The target is the Arf-GAP domain of Saccharomyces cerevisiae GTS1: DRELKELINSSENANKCGECGNFYPTWCSVNLGVFLCGRCASVHRKVFGSRDDDAFSNVKSLSMDRWTREDIDELVSLGGNKGNARFWNPKNVPFPFDGDDDKAIVEHYIRDKYILGKFRYDEIKPED

The starting design is a 63-residue minibinder: MKYRELTKEEVEEKIKTDPLFRMIYRSRFRKGSSAEEIAEKFKLLISKESVEYILYKFDKLEQ

Predicted complex (target, then binder):
Amino acid sequence: DRELKELINSSENANKCGECGNFYPTWCSVNLGVFLCGRCASVHRKVFGSRDDDAFSNVKSLSMDRWTREDIDELVSLGGNKGNARFWNPKNVPFPFDGDDDKAIVEHYIRDKYILGKFRYDEIKPED
Amino acid sequence: MKYRELTKEEVEEKIKTDPLFRMIYRSRFRKGSSAEEIAEKFKLLISKESVEYILYKFDKLEQ
Repeated sequence: DRELKELINSSENANKCGECGNFYPTWCSVNLGVFLCGRCASVHRKVFGSRDDDAFSNVKSLSMDRWTREDIDELVSLGGNKGNARFWNPKNVPFPFDGDDDKAIVEHYIRDKYILGKFRYDEIKPED
Repeated sequence: MKYRELTKEEVEEKIKTDPLFRMIYRSRFRKGSSAEEIAEKFKLLISKESVEYILYKFDKLEQ
């Protein structure tokens, strides 16, 4: 609880959704190391499917799900929002803010980022 | 192999800090997925050769 609050507010996370930048995220993808607002969390769940330990994006609520020491250690080790951006979006492709509430546009962005790896310069290599 | 040889320590660190190493490790050792299944799952992100190399390095940790 205290530790999670400190983590969210740290410079790595800046109390922002790691996808769109909205303040005060209430969700987190633990295995992707990124805090999420409700909209982006909903998109992660739709794109990547059901919650389990093997899910491509394991989305947890900050308030309604149980958080383990392992979960917190995983987030810290992955580097949080900054670590997520470094790994998945080194090109700094902007979130699609068009003022459009169409979740399909956000879904496309999320698929491009994580499934297709389009925001990386190269395919992932073991030595990276 | 066209990659720099990773030490055991580097592999152990990447299992903790690299999201893809971590997902591949869990697929192999928690879910019991085959190398072929893992390569197919991540085929748009990482080459089959790289997946095979990573799994080889994981097997070396068991020695």

The site on the target has a hydrophobic patch (Phe56, Leu78, Phe87, Trp88, Ile115), several acidic residues (Asp53, Asp54, Glu70, Glu74) and a short strand from Ile124 to Pro126. All structures are computed, and every effect on binding is a judgment from the modelled interface, not a measurement. Mutations are always in the binder, and the contact partners named are always in the target.

The first mutant combines Ser33Lys, at a loop position with no stable contact, and Tyr53Phe, whose original ring rests on Pro126. The pair is predicted to be neutral, so the starting design stays. Lys33 only grazes Asp54, while Phe53 keeps Pro126 and reaches Glu127, suggesting that the hydroxyl is dispensable.

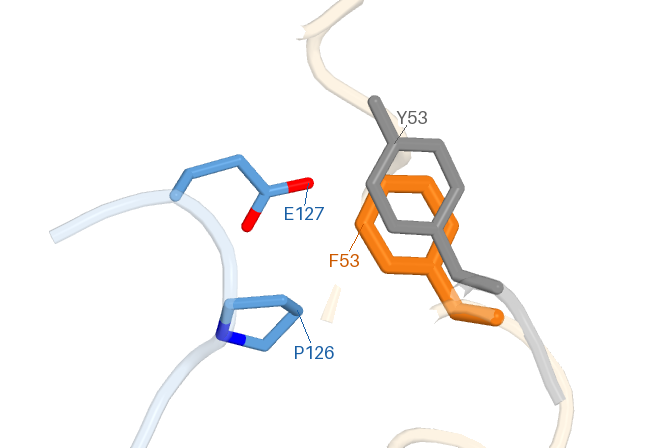
Tyr53Phe beside Pro126 and Glu127, with the old side chain gray, the new one orange and target residues blue. In every panel, a dashed line is a polar contact in that particular model; the text goes by what most predictions agree on, which may be fewer bonds.

Next come Leu6Tyr, Ser47Arg and Tyr53Ile. Leu6 and Tyr53 both lie against Pro126, and Ser47 brushes Glu123. This set is predicted to be deleterious. The binder can no longer be placed reliably, so contacts cannot explain why.

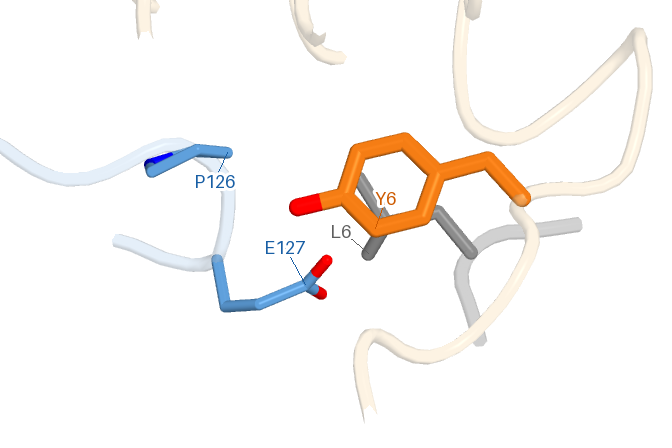
Leu6Tyr near target Pro126 and Glu127.

Tyr3His, Leu44Trp and Ser50Ile alter residues touching Lys125 through Glu127, Ile115 and Leu116, and Pro126, respectively. The predicted effect is neutral. His3 makes little contact, Trp44 keeps only Leu116 and Ile50 stays on Pro126. New interactions from binder Lys2 and Arg4 to Asp128 may offset the losses.

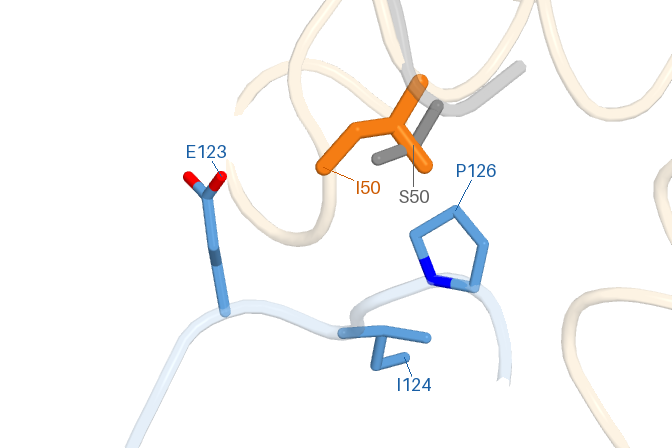
Ser50Ile with target Glu123, Ile124 and Pro126.

Lys16Tyr, Pro19Arg and Arg30Lys follow. Pro19, in helix 2, nestles against Leu78, Phe87 and Trp88, whereas the other two positions hardly reach the target. The mutant is predicted to be strongly deleterious and has no dependable pose. Forcing a long, charged arginine into that hydrophobic spot is a plausible cause, though it is not tested alone.

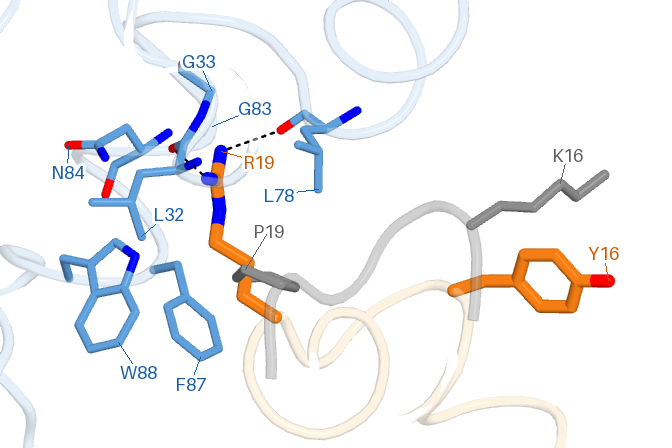
Pro19Arg and Lys16Tyr near target Leu78, Phe87 and Trp88.

Arg26Lys changes a salt-bridge partner of Glu74, and comes with Tyr53Phe over Pro126. Together they are predicted to be beneficial, and both carry forward into the best design so far. Each keeps its contact, and binder Arg22 gains a salt bridge to Glu70. Perhaps the smaller lysine lets neighboring charges settle better against the acidic helix.

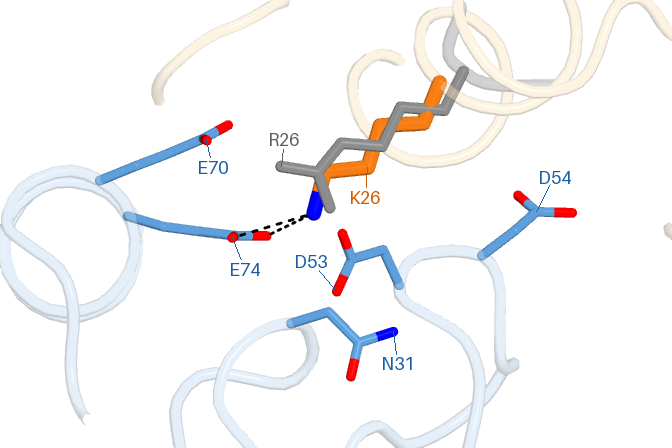
Arg26Lys among target Asp53, Asp54, Glu70 and Glu74.

On that background, Tyr3Leu replaces a ring touching Pro126, and Arg30Lys replaces an arginine now paired with Glu70. The combination is predicted to be deleterious. Leu3 lies along Ile124 to Pro126 and forms a backbone hydrogen bond with Lys125, but binder positions 22, 30 and 31 lose salt bridges, which may outweigh that gain.

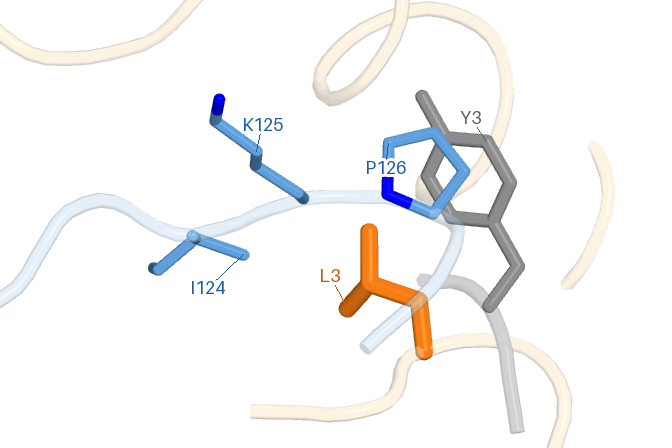
Tyr3Leu against target Ile124, Lys125 and Pro126.

Tyr3Leu appears again, with Lys31Arg and Leu44Gly. Beforehand, Tyr3 touches Pro126, Lys31 pairs with Asp54, and Leu44 contacts Ile115 and Leu116. This mutant is predicted to be beneficial, and all three mutations are kept. Leu3 spans Ile124 to Pro126, Arg31 holds the Asp54 bridge, and Gly44 largely lets go. Broader strand contact with the charge pairing intact could explain the result.

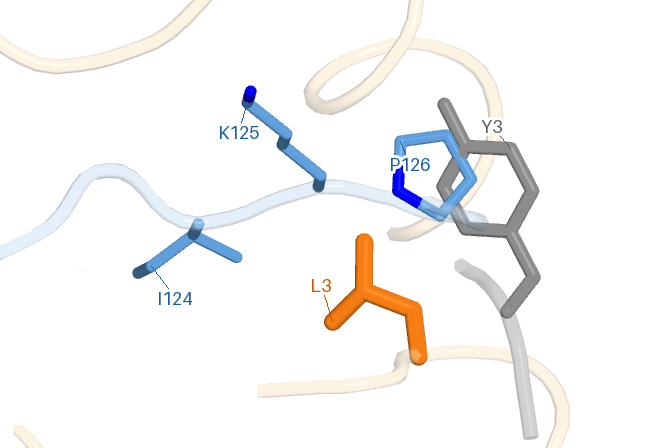
Tyr3Leu alongside the target strand from Ile124 to Pro126.

Arg4Lys changes a residue lying against Glu127, while Ser50Ala removes a hydroxyl bonded to the Ile124 backbone. They are predicted to be neutral and are not adopted. Lys4 forms a salt bridge with Glu127 and Ala50 sits against the strand, apparently an even trade.

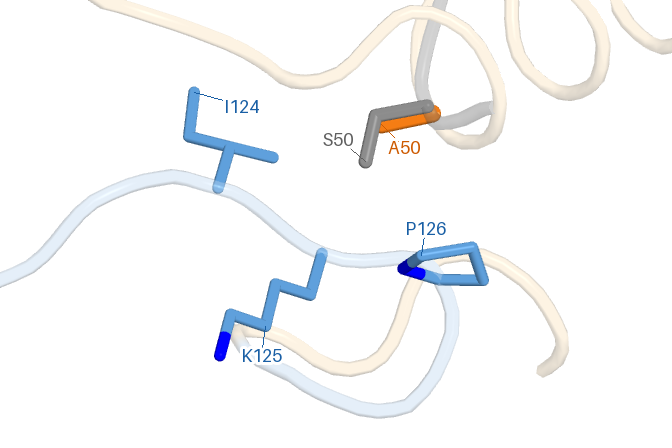
Ser50Ala with target Ile124, Lys125 and Pro126.

The next mutant carries Leu20Ile, Ser33Lys and Lys57Asn. Leu20 only skims Phe87 and Ile124, and the others have no lasting contact. Predicted to be beneficial, it becomes the best design so far. The beta-branched Ile20 meets Phe87 and Trp88, Lys33 pairs with Asp54, and Asn57 remains off the interface. Binder Met1 also gains Phe87 and hydrogen bonds to Asp122 and Glu123, so both hydrophobic and polar contacts may contribute.

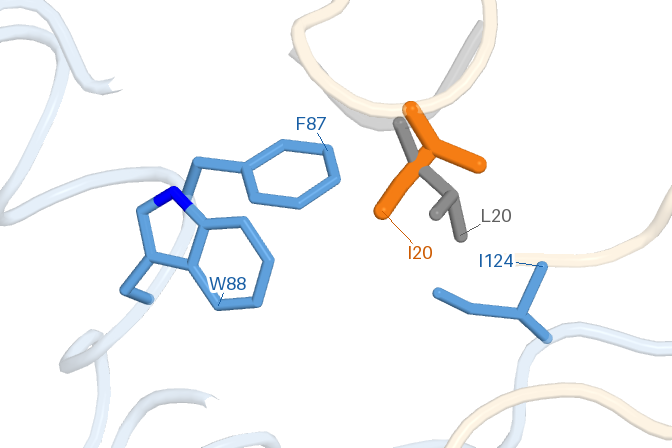
Leu20Ile near target Phe87, Trp88 and Ile124.

Arg22Ser, Arg30Lys and Ser50Ala all affect polar contacts: Arg22 bridges to Glu70 and Glu74, Arg30 to Glu70, and Ser50 bonds to Ile124. The outcome is predicted to be neutral, and none is retained. Ser22 and Ala50 make only faint contact, but Lys30 keeps Glu70 and binder Met23 picks up Trp88. The charge network seems to have some redundancy.

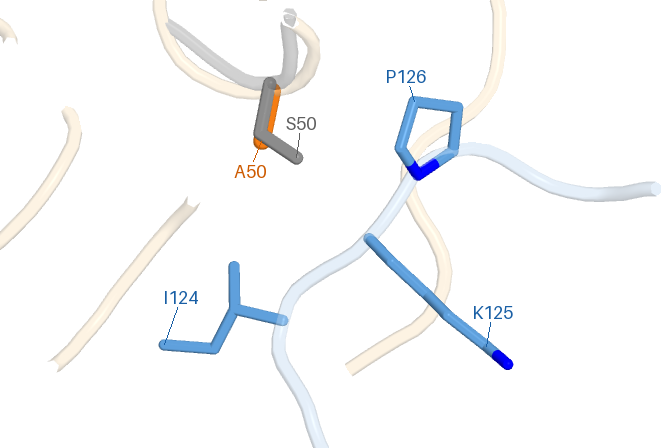
Ser50Ala beside the target strand from Ile124 to Pro126.

Leu3Tyr and Arg31Lys restore two starting residues. Leu3 now covers Ile124 to Pro126, with backbone bonds to Lys125 and Glu127, and Arg31 pairs with Asp53. The reversal is predicted to be strongly deleterious. Tyr3 keeps the backbone bonds but packs only against Ile124, and Lys31 touches Asp54 without the Asp53 bridge. Either loss could matter.

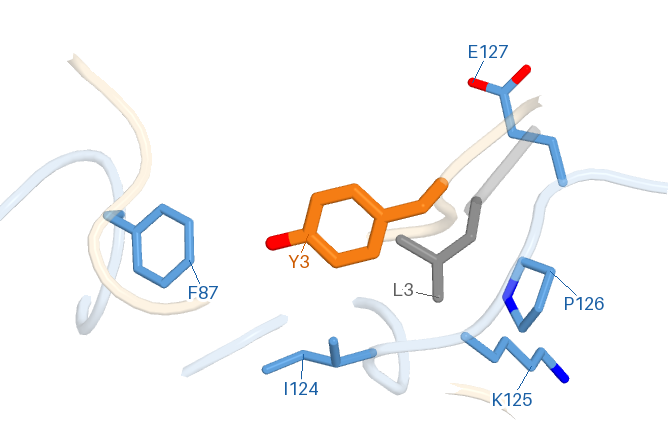
Leu3Tyr with target Phe87 and Ile124 through Glu127.

Leu3Phe, Ile20Leu and Ser50Val change the leucine on the target strand, the isoleucine on Phe87 and Trp88, and the serine bonded to Ile124. The prediction is strongly deleterious. Leu20 retains both aromatic partners, but Phe3 loses Ile124 and the Glu127 backbone bond, and Val50 has no hydroxyl to offer. A poorer fit along the strand seems likely.

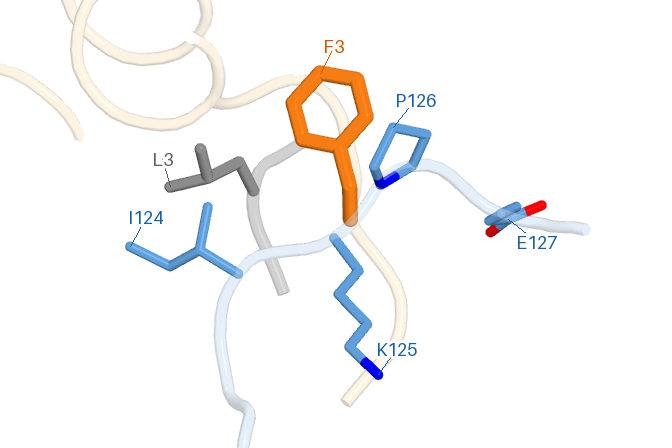
Leu3Phe beside target Ile124 through Glu127.

Met1Asn, Thr17Gln and Lys41Phe come next. Met1 touches Phe87 and Ile124 and pairs with the target backbone, Thr17 is peripheral, and Lys41 bonds to Asp54 while leaning on Phe56. These are predicted to be strongly deleterious. Asn1 disengages, binder Leu3 loses part of its hold, and Phe41 keeps only Phe56, while Gln17 stays marginal. Two separate anchors appear to suffer at once.

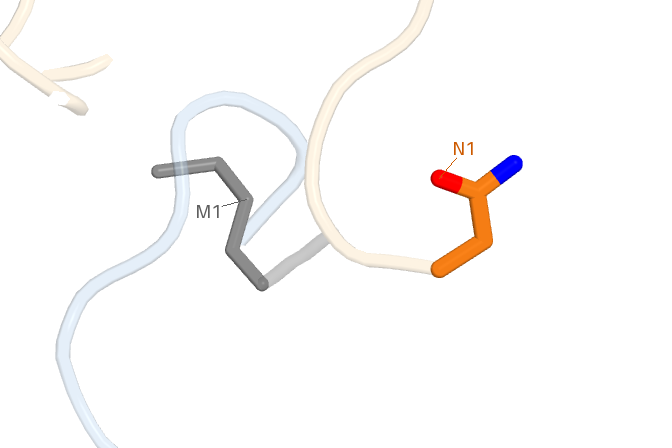
Met1Asn, with the old binder overlaid on the new pose and no target residue near enough to draw.

Another mutant joins Leu3Tyr on the strand with Arg4Lys beside Glu127 and Met23Leu on Phe56. It is predicted to be strongly deleterious. Leu23 adds target Asn31 and Asp54, but Tyr3 loses its backbone bonds and Lys4 scarcely reaches Glu127. Loosening of the binder's N-terminal strand probably outweighs the additions.

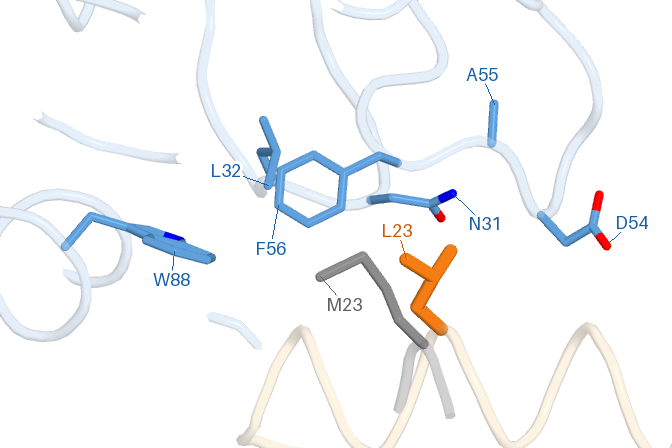
Met23Leu among target Asn31, Asp54, Phe56 and Trp88.

Met23Phe, Ile46Trp and Ser50Tyr put aromatics where Met23 touches Phe56 and where Ile46 and Ser50 engage Ile124. The predicted effect is strongly deleterious. The binder shifts, leaving Phe23 and Trp46 on Phe56 and Tyr50 on Pro126. The combined bulk may not fit the earlier pose.

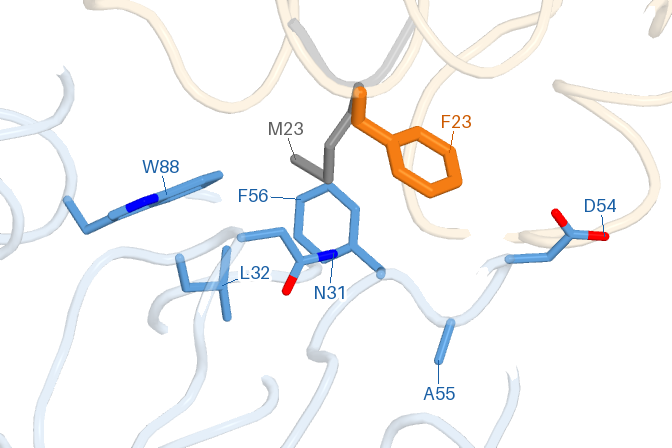
Met23Phe near target Asp54, Phe56 and Trp88.

Asp18Asn, Gly44Leu and Leu45Ile are all loop mutations. Asp18 touches Phe87, Gly44 grazes Ile115 and Leu116, and Leu45 rests on Trp88. This trio is predicted to be strongly deleterious. Asn18 keeps Phe87, Leu44 meets Ile115, and Ile45 contacts Phe56, Trp88 and Ile115, so local contacts do not explain it. Losses elsewhere, including the bridge from binder Arg22 to Glu70, may contribute.

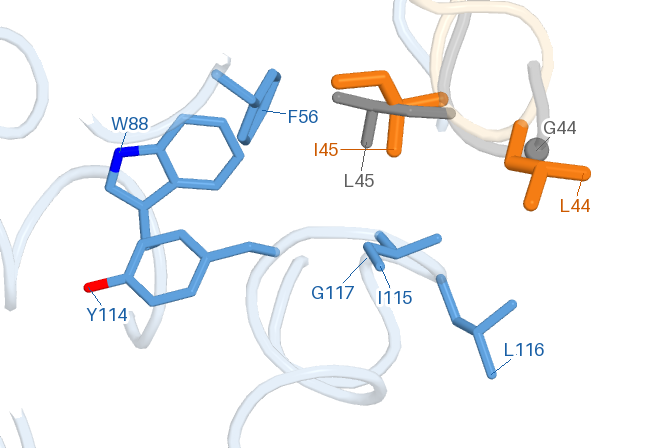
Leu45Ile and Gly44Leu with target Phe56, Trp88, Ile115 and Leu116.

Arg31Asn, Leu45Phe and Phe53Leu replace partners of target Asp53, Trp88 and Pro126, respectively. The mutant is predicted to be deleterious. Phe45 reaches further, to Leu116, Gly117, Arg120 and Ile124, and Leu53 stays on Pro126. However, the binder's uncharged Asn31 cannot form the salt bridge, which may be part of the cost.

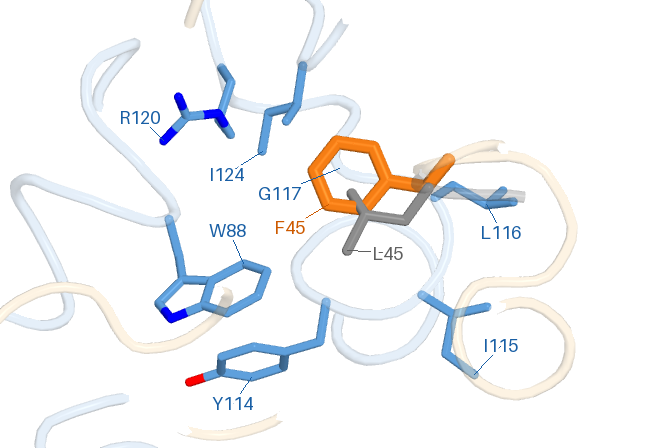
Leu45Phe among target Trp88, Leu116, Gly117, Arg120 and Ile124.

Phe42Trp, Gly44Trp and Leu45Gly redistribute bulk where Phe42 meets Phe56, Gly44 sits near Ile115, and Leu45 meets Trp88. They are predicted to be strongly deleterious. Trp42 keeps Phe56 and Trp44 spreads across Tyr114 to Gly117, but binder positions 20 and 45 both lose Trp88. Covering that tryptophan may matter more than the added surface.

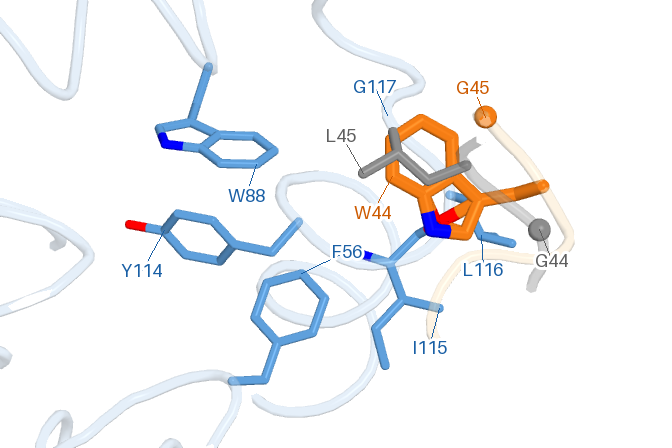
Gly44Trp and Leu45Gly near target Trp88 and Tyr114 through Gly117.

Arg31Tyr replaces the arginine paired with Asp53, and Phe58Thr changes a helix 4 residue away from the interface. The pair is predicted to be strongly deleterious. Tyr31 touches Asp53 and Asp54 but cannot complement their charge, and Thr58 still makes no contact. The missing salt bridge is a reasonable suspect, although Thr58 could also disturb the binder's own fold.

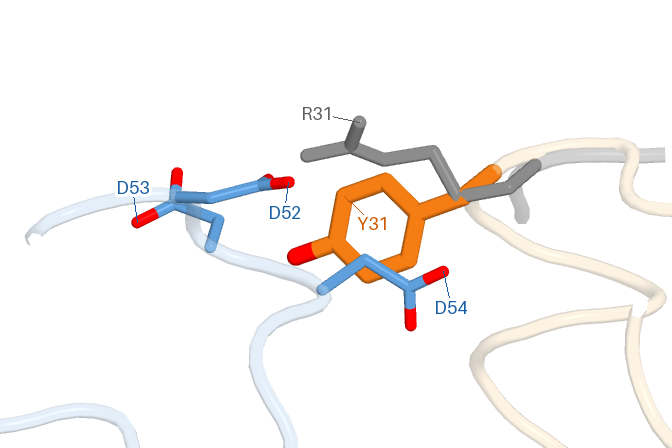
Arg31Tyr beside target Asp52, Asp53 and Asp54.

The best design overall carries Tyr3Leu, Leu20Ile, Arg26Lys, Lys31Arg, Ser33Lys, Leu44Gly, Tyr53Phe and Lys57Asn. It has a confidently modelled interface and is predicted to be far better than the start: MKLRELTKEEVEEKIKTDPIFRMIYKSRFRRGKSAEEIAEKFKGLISKESVEFILYNFDKLEQ

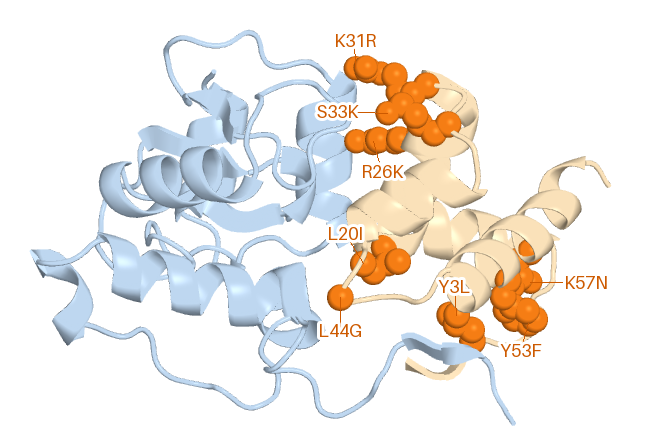
The final complex, with the target pale blue, the binder pale orange and side chains that differ from the start as orange spheres.

For this target, the predictions favor a binder whose N-terminus pairs with the backbone from Glu123 to Glu127, with aliphatic side chains at positions 1 and 3 (Met and Leu). Binder Ile46, a small residue at 50 and Phe53 support the same stretch. Over target Phe56, Phe87 and Trp88, they favor the hydrophobic set of Pro19, Ile20, Met23, Phe42 and Leu45, while position 44 needs no side chain. They also favor positive charge facing the acidic residues: binder Arg31, Lys33 and Lys41 toward Asp53 and Asp54, and a more forgiving group at 22, 26 and 30 toward Glu70 and Glu74.

The changes to avoid, by the same predictions, are aromatics at binder position 3, a short polar residue at 1, a bulky charge at 19, loss of positive charge at 31 or 41, and several large rings crowded into the interface. Since the mutations all come in groups, each of these preferences is an inference from combinations.